# Nanobody mutations against a Gigasporaceae Crinkler domain protein

The target is a Crinkler effector protein N-terminal domain-containing protein from Gigasporaceae.

Target sequence: MTYLRYVIWIFIITLLYGNVSPAEISLRCLVLIEGHTPSPQSVTIIDISNNRRVDYLKHNIKRKWPSLQKYDPAQIKIYKMMEGITLKKLIILYNNNTQRGTEMSPIDSIAAYFPDSPSDNCENCIDIAVYVRKESNKDEL

Starting nanobody, numbered sequentially along its chain: QVQLQESGGGLVQAGGSLRLSCAASGSISDDSMDTWYRQAPGKQREWVATMVGDTIKLYASSVEGRFTLSRDNAKNTVYLQMNSLKPEDTAVYYCNLLHNFKQYWGQGTQVTVSS

The predicted pose of the binder on its target:
Amino acid sequence: MTYLRYVIWIFIITLLYGNVSPAEISLRCLVLIEGHTPSPQSVTIIDISNNRRVDYLKHNIKRKWPSLQKYDPAQIKIYKMMEGITLKKLIILYNNNTQRGTEMSPIDSIAAYFPDSPSDNCENCIDIAVYVRKESNKDEL
Amino acid sequence: QVQLQESGGGLVQAGGSLRLSCAASGSISDDSMDTWYRQAPGKQREWVATMVGDTIKLYASSVEGRFTLSRDNAKNTVYLQMNSLKPEDTAVYYCNLLHNFKQYWGQGTQVTVSS
């Protein structure tokens, strides 16, 4: 099979199965590592195509923070925040061990949670929280 | 844009006290994060303390119990009260403001603790 035929096949597959236009979205992110104090380094904006799976988002986050490379994917969970959750409120909830959003399943597309960029009518709101546990999940089988 | 000015540094004997100020030029939201860092000569910059709004106050273990954050919202100023100072607290202290997902830095203020 020639290279040209391979390229044509990729193009045809993209046309037939890529019928949903991806949106480039921006997600306001707070990373919360067990035993670590939140700092300006814990906050960022992640630009990503929403046709990616949540697992790819997790990989993107780990690449953005090299210090997260040492953690197993099972130690990292991503939550879509409820509307109106600000940086301050999320830190308070975290310190009180209060659950505050919808866990994003690694196998889902990001678009299942964010079909468009989150609204900017809340300037200091967090769209996703990334929780990192120091321990392996010894209780998970 | 937001500009930060640190002040209140100086020379003090061990066991003494200083109060640092971080004044912001303009209104900042209740959810802004104000962080103090310090850097001694030849060393990496180190986190000291973080304040989010007027209720969340977090400290490095090396300063906990000795340093206290407070805030004057009318002046858009955060204070770091440093008590029981030690020679190892000698550094340039920097204020960082995280506001609307952007970071702003002051130019630093020198703190020198003599034995």

Nothing here is measured in the laboratory: every structure and binding effect is a computational prediction.

## Target K88 and the strand surface

What does D30R/D54G/T55V/F101Q do to the starting design?

It is predicted to destabilize the complex severely, so the starting design remains the incumbent, the best so far. Originally, D30 in CDR1 forms a salt bridge with target K88, which D54 and T55 in CDR2 only graze. F101 in CDR3 lies against target R28, V43, I45, N124, C125 and I126. The mutant cannot be placed reliably. Charge repulsion and loss of the aromatic ring are both plausible causes, but their effects cannot be separated.

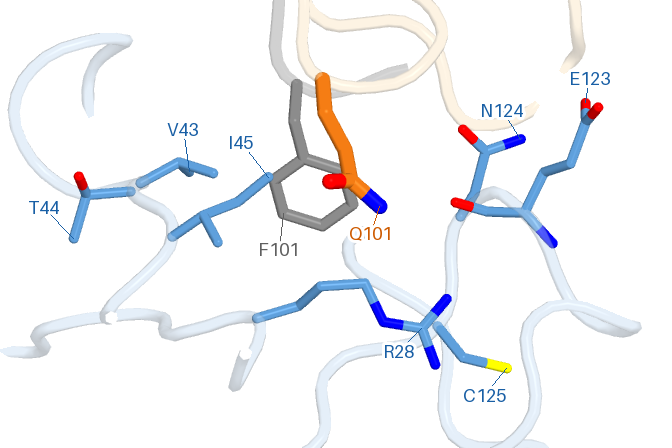
F101Q overlaid on the incumbent's pose, with the old side chain gray, the new one orange, and target residues including R28, V43 and I45 blue. Only one of the repeated predictions is pictured each time, with dashes for its possible hydrogen bonds; a bond that most other predictions lack is treated as absent in the text.

How does V52Y, in CDR2, fare on its own?

The mutation is computed to be unfavorable. The incumbent's valine rests against target K88, whereas the tyrosine mutant has no dependable binding geometry. The ring may be too large for the space beside the target helix.

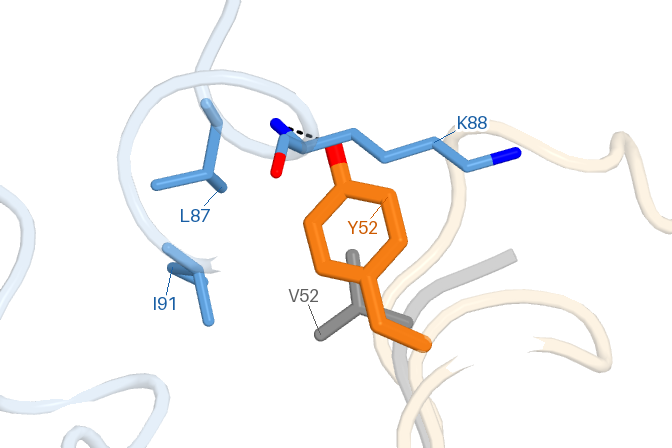
V52Y beside target L87, K88 and I91.

What follows from M33L/T35R/T50I/T55Y, spanning CDR1 and CDR2?

This set is predicted to impair binding greatly. In the incumbent, M33 meets target S39, P40 and L87, and T35 also meets P40. Binder T50 and T55 merely brush target P38 and K88, respectively. The mutant's position is uncertain. A long, charged arginine could fit poorly against proline, though any of the mutations may contribute.

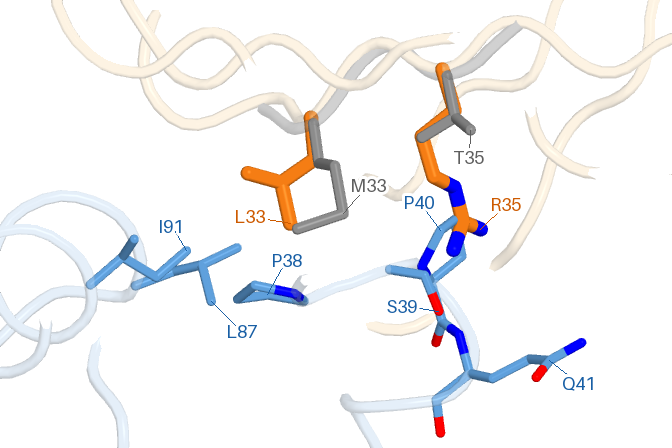
M33L and T35R superimposed on the incumbent's pose, near target S39, P40 and L87.

## Around target P40

How does the complex respond to L98N in CDR3?

Strong destabilization is predicted. Binder L98 contacts target V43, and with asparagine in its place no convincing bound arrangement emerges. The two side chains are similar in size, so the likely problem is chemistry: an amide is costly to remove from water, and a valine side chain offers no hydrogen bond in return.

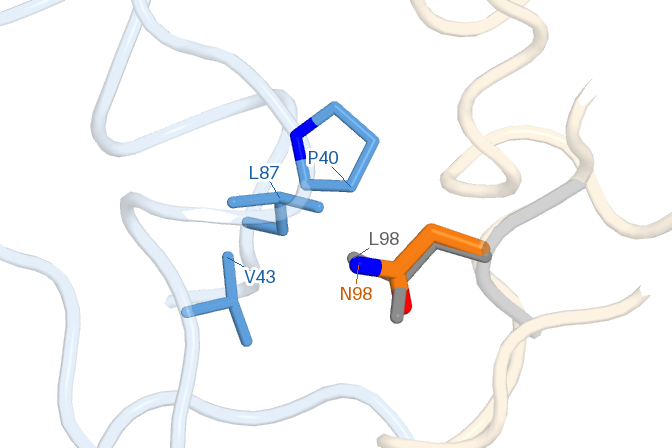
L98N laid over the incumbent's pose, with target P40, V43 and L87.

What is the effect of T35S in CDR1?

It is computed to be about neutral and is not kept. Without threonine's methyl group, serine hardly reaches target P40, and binder Q103 also loses its contact with that proline. Meanwhile, framework W47 picks up target S39, and binder N100 gains a hydrogen bond to the backbone of target N124. These changes may offset one another.

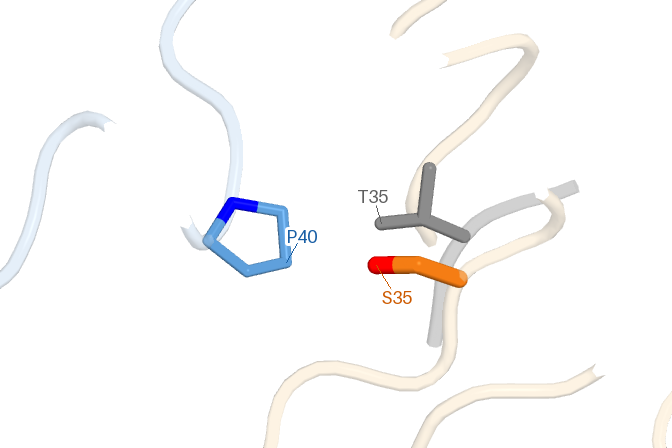
T35S next to target P40.

## Across the binder's loops

Where does K57I, in CDR2, leave the design?

Predicted binding is essentially unchanged, and the incumbent stays. Neither lysine nor isoleucine makes a lasting contact with the target, which probably explains why removing a charge matters so little here.

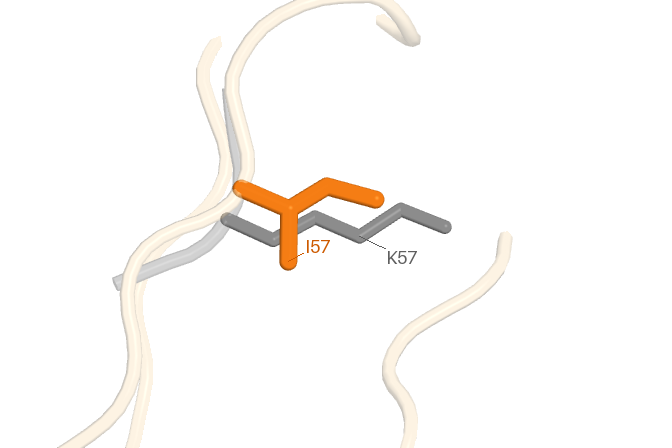
K57I, with no target residue near enough to be drawn.

What happens when D31V/V52A/L58F/N96Y alters all three CDRs?

The combination is computed to be highly unfavorable. The incumbent's D31 lies against target T86 and N124, hydrogen bonding to T86 and to the backbone of target K88. Binder V52 meets K88, L58 meets target T37, and N96 skims target P40. No trustworthy pose is found for the mutant. Valine's side chain cannot replace aspartate's hydrogen bonds, a possible cause that this mutant does not isolate.

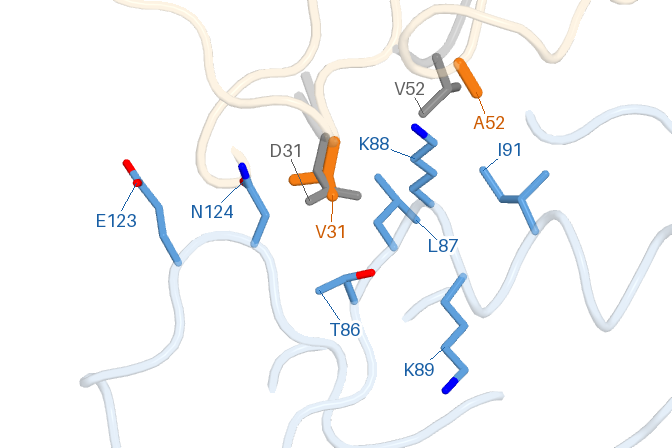
D31V and V52A with target T86, K88, I91 and N124.

And how does F101E compare, as a lone CDR3 mutation?

It is predicted to impair binding sharply, and the mutant cannot be positioned with confidence. Phenylalanine covers a patch that includes the hydrophobic target residues V43, I45 and I126. Glutamate might in principle pair with target R28, but the result suggests that this patch calls for a broad nonpolar side chain.

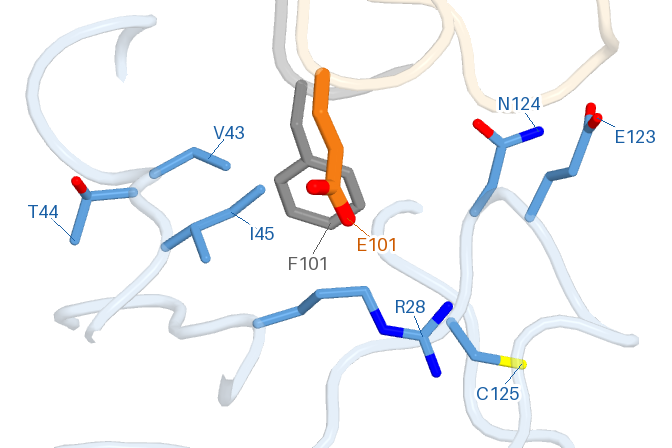
F101E overlaid on the incumbent's pose, among target R28, V43, I45, N124 and C125.

## CDR2 and the target helix

What does T55D do in CDR2?

It is predicted to stabilize the complex, and this mutant becomes the incumbent. Threonine scarcely reaches target K88, while aspartate rests against it and forms a salt bridge. That lysine already pairs with binder D30, so it appears able to use acidic partners from both CDR1 and CDR2.

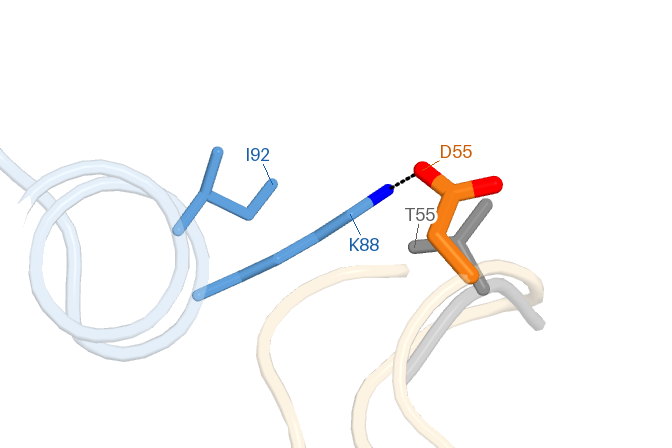
T55D near target K88 and I92.

With T55D in place, how does L58Y fare?

This CDR2 mutation is predicted to improve binding greatly and is carried forward. Leucine contacts target T37. Tyrosine keeps that contact, extends to target P38 and hydrogen bonds to N95 in the target helix. Its ring and hydroxyl seem suited to a site offering both a proline surface and a polar partner.

Elsewhere, binder V52 gains target I91, binder N96 gains target P40, and binder D31 recovers the bond to the target K88 backbone seen at the start. Binder M33 loses target L87, and D55 loses its close packing with K88 while keeping the salt bridge.

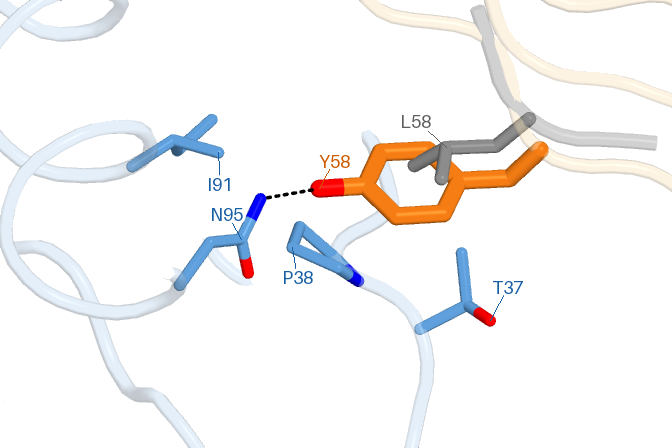
L58Y with target T37, P38, I91 and N95.

What comes of adding D34M/D54S/I56V/H99N?

The set is computed to be favorable, and all four mutations enter the incumbent. In CDR3, H99 has no stable partner, whereas N99 hydrogen bonds to target E123 and N124. In CDR2, shortening I56 to valine keeps target I92 but gives up K88 and I91, while position 54 still only grazes K88. Position 34 in CDR1 makes no persistent contact either way.

Binder M33 regains target L87, and binder N100 bonds to the backbone of target N124. Binder D31's bond to the K88 backbone and N96's packing against target P40 are lost. The new CDR3 hydrogen bonds are an appealing explanation, but no single mutation can take the credit.

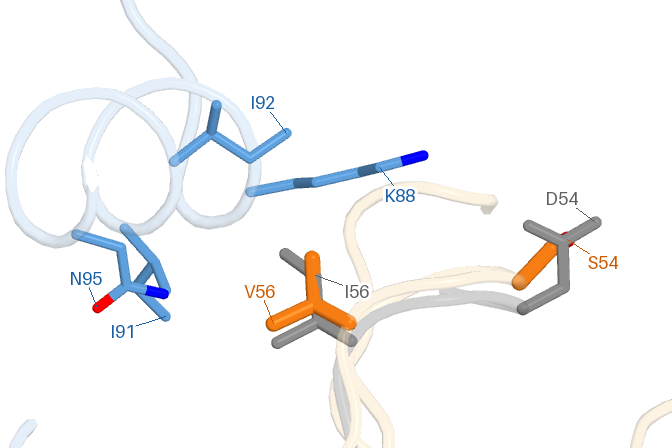
I56V and D54S alongside target K88, I91, I92 and N95.

## CDR1 and its neighbours

How does S32F, in CDR1, affect this incumbent?

It is predicted to impair binding and is set aside. Serine and phenylalanine alike make only glancing contact with target N124. Binder S29 and D31 gain packing with target E123 and K88, respectively, while binder D30 loses its packing with K88. Hydrogen bonds from binder Y37 to target Q41 and binder N99 to target E123 disappear. The cost may be indirect, since position 32's own contacts do not explain it.

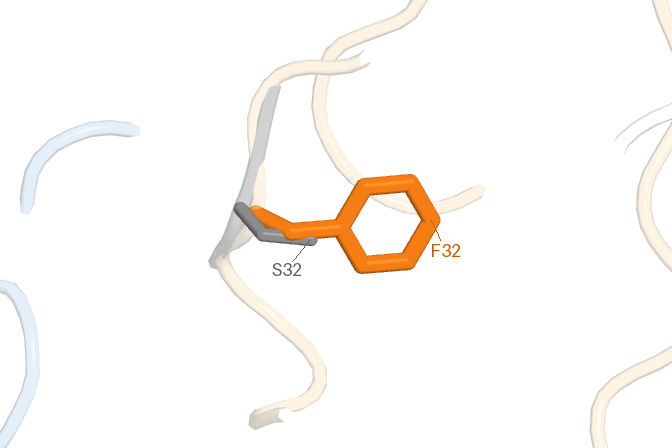
S32F, with no target residue within drawing range.

What is the result of D31P/T50Y/Y58L/N96Y?

The mutant is computed to be much less favorable than the incumbent. P31 keeps target N124 but loses both packing and hydrogen bonding with target T86. L58 keeps target T37 but gives up P38 and the bond to N95. Binder D30 also loses packing with target K88, as does M33 with target P38 and S39.

There are gains too. Y50 covers target P38, S39 and P40 and bonds to the P38 backbone. Binder Y96, Y37 and W47 all gain contact with P40, and W47 with S39. Added contacts evidently need not compensate for lost ones. Reversing L58Y probably contributes, given that mutation's effect alone.

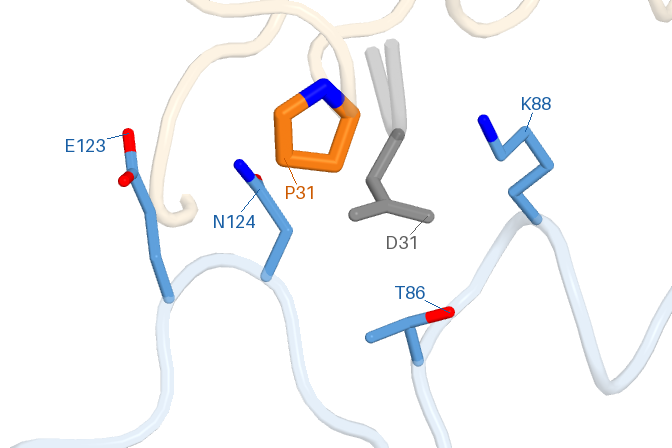
D31P near target T86, K88, E123 and N124.

What does M33L do by itself?

This CDR1 mutation is predicted to destabilize the complex. Methionine spans target P38, S39, P40 and L87, but leucine retains only S39 and L87. Binder F101 also loses target C125. Both side chains are hydrophobic, so shape is the likelier issue: the flexible, unbranched methionine reaches prolines that leucine misses.

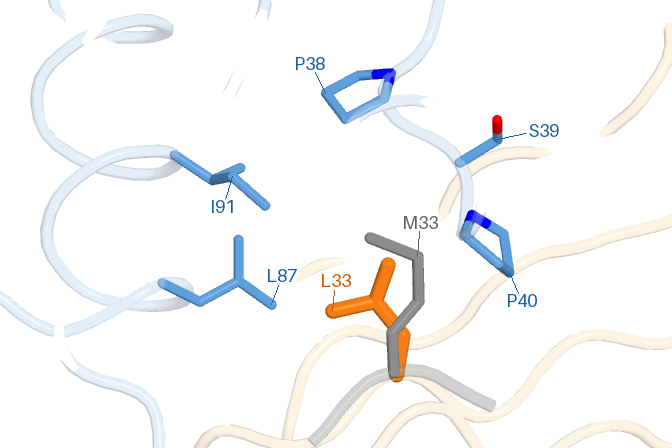
M33L with target P38, S39, P40 and L87.

How does D31F/S32M/V52P/D55G compare with the incumbent?

Predicted binding is heavily impaired, and the mutant has no reliable placement. The mutations remove D31's hydrogen bonding group at target T86 and D55's charge at target K88. They also replace V52, which meets target K88 and I91, and S32, which brushes target N124. Proline and glycine might additionally reshape CDR2, but the causes remain entangled.

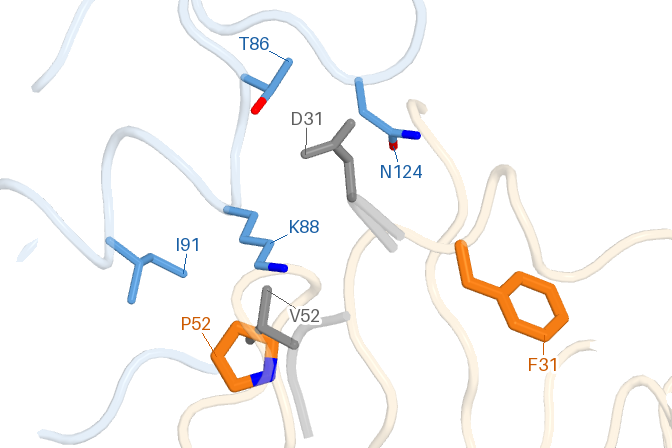
D31F and V52P superimposed on the incumbent's pose, near target T86, K88, I91 and N124.

What about D30P/D31N/M33L/V52T, in CDR1 and CDR2?

Together they are predicted to destabilize the complex markedly, leaving its geometry unresolved. Proline cannot keep D30's salt bridge to target K88, asparagine removes the charge beside target T86, and threonine adds polarity where V52 meets target I91. M33L is already computed to be unfavorable alone, and the others may compound that cost.

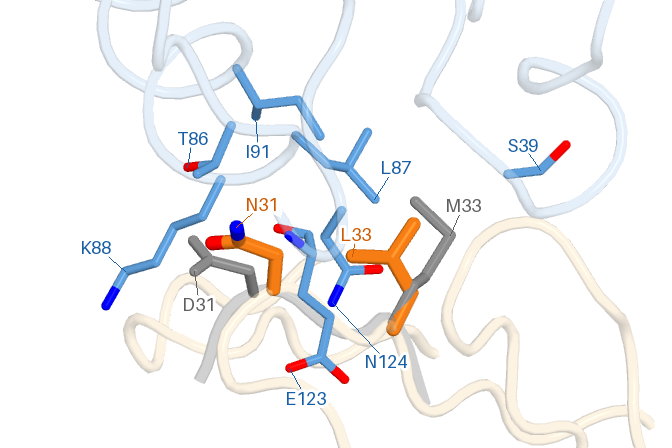
M33L and D31N laid over the incumbent's pose, with target S39, T86, L87 and N124.

How does the design respond to D31W/T50I/G53Q/L98V?

The change is computed to be strongly unfavorable, and the incumbent stands. Binder D31 sits against target T86 and N124, and L98 against target P40 and V43. Binder T50 and G53 only skim target P38 and K88, respectively. Tryptophan may crowd its site and valine may fall short, but without a credible mutant pose both ideas are conjecture.

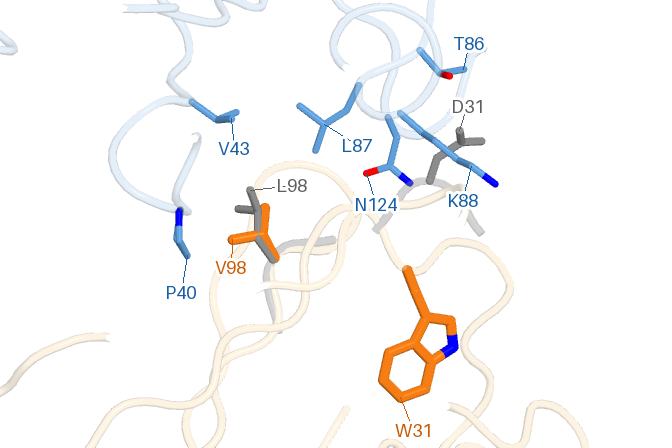
L98V and D31W overlaid on the incumbent's pose, beside target P40, V43, T86 and N124.

## The whole interface

The best design overall carries D34M/D54S/T55D/I56V/L58Y/H99N. It is predicted to bind far better than the starting nanobody, and its interface is modelled with confidence.

Final sequence: QVQLQESGGGLVQAGGSLRLSCAASGSISDDSMMTWYRQAPGKQREWVATMVGSDVKYYASSVEGRFTLSRDNAKNTVYLQMNSLKPEDTAVYYCNLLNNFKQYWGQGTQVTVSS

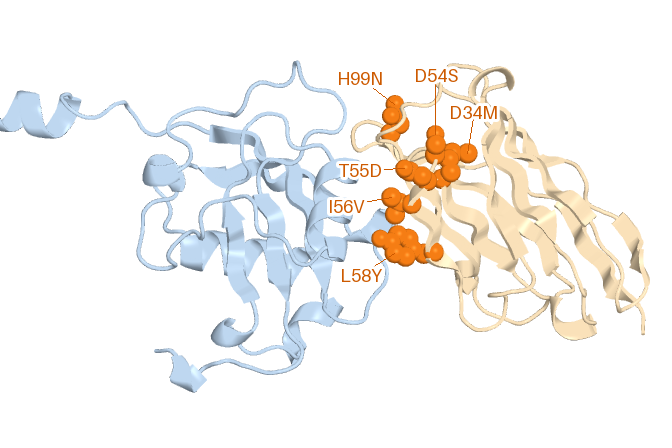
The final complex, with the target pale blue, the binder pale orange, and side chains that differ from the start as orange spheres.

Against this target, the predictions favor nonpolar binder side chains at three positions: aromatic F101 on the patch around target V43, I45 and I126, L98 against target P40 and V43, and flexible M33 across target P38 to P40 and L87. Single mutations support each choice.

Around them, the predictions favor well-matched polar partners. Tyrosine at binder position 58 reaches target P38 and N95, and aspartate at 55 joins D30 in pairing with target K88. Binder D31 bonds to target T86, and binder N99 to target E123 and N124, although these positions and D30 change only alongside others. Every mutant that replaces D31 is computed to be much worse, so keeping it is the cautious choice.

The predictions argue against glutamate at binder position 101, a polar amide at 98, leucine at 33, and bulky aromatic rings at 32 or 52. T35S and K57I appear tolerated but bring no computed gain.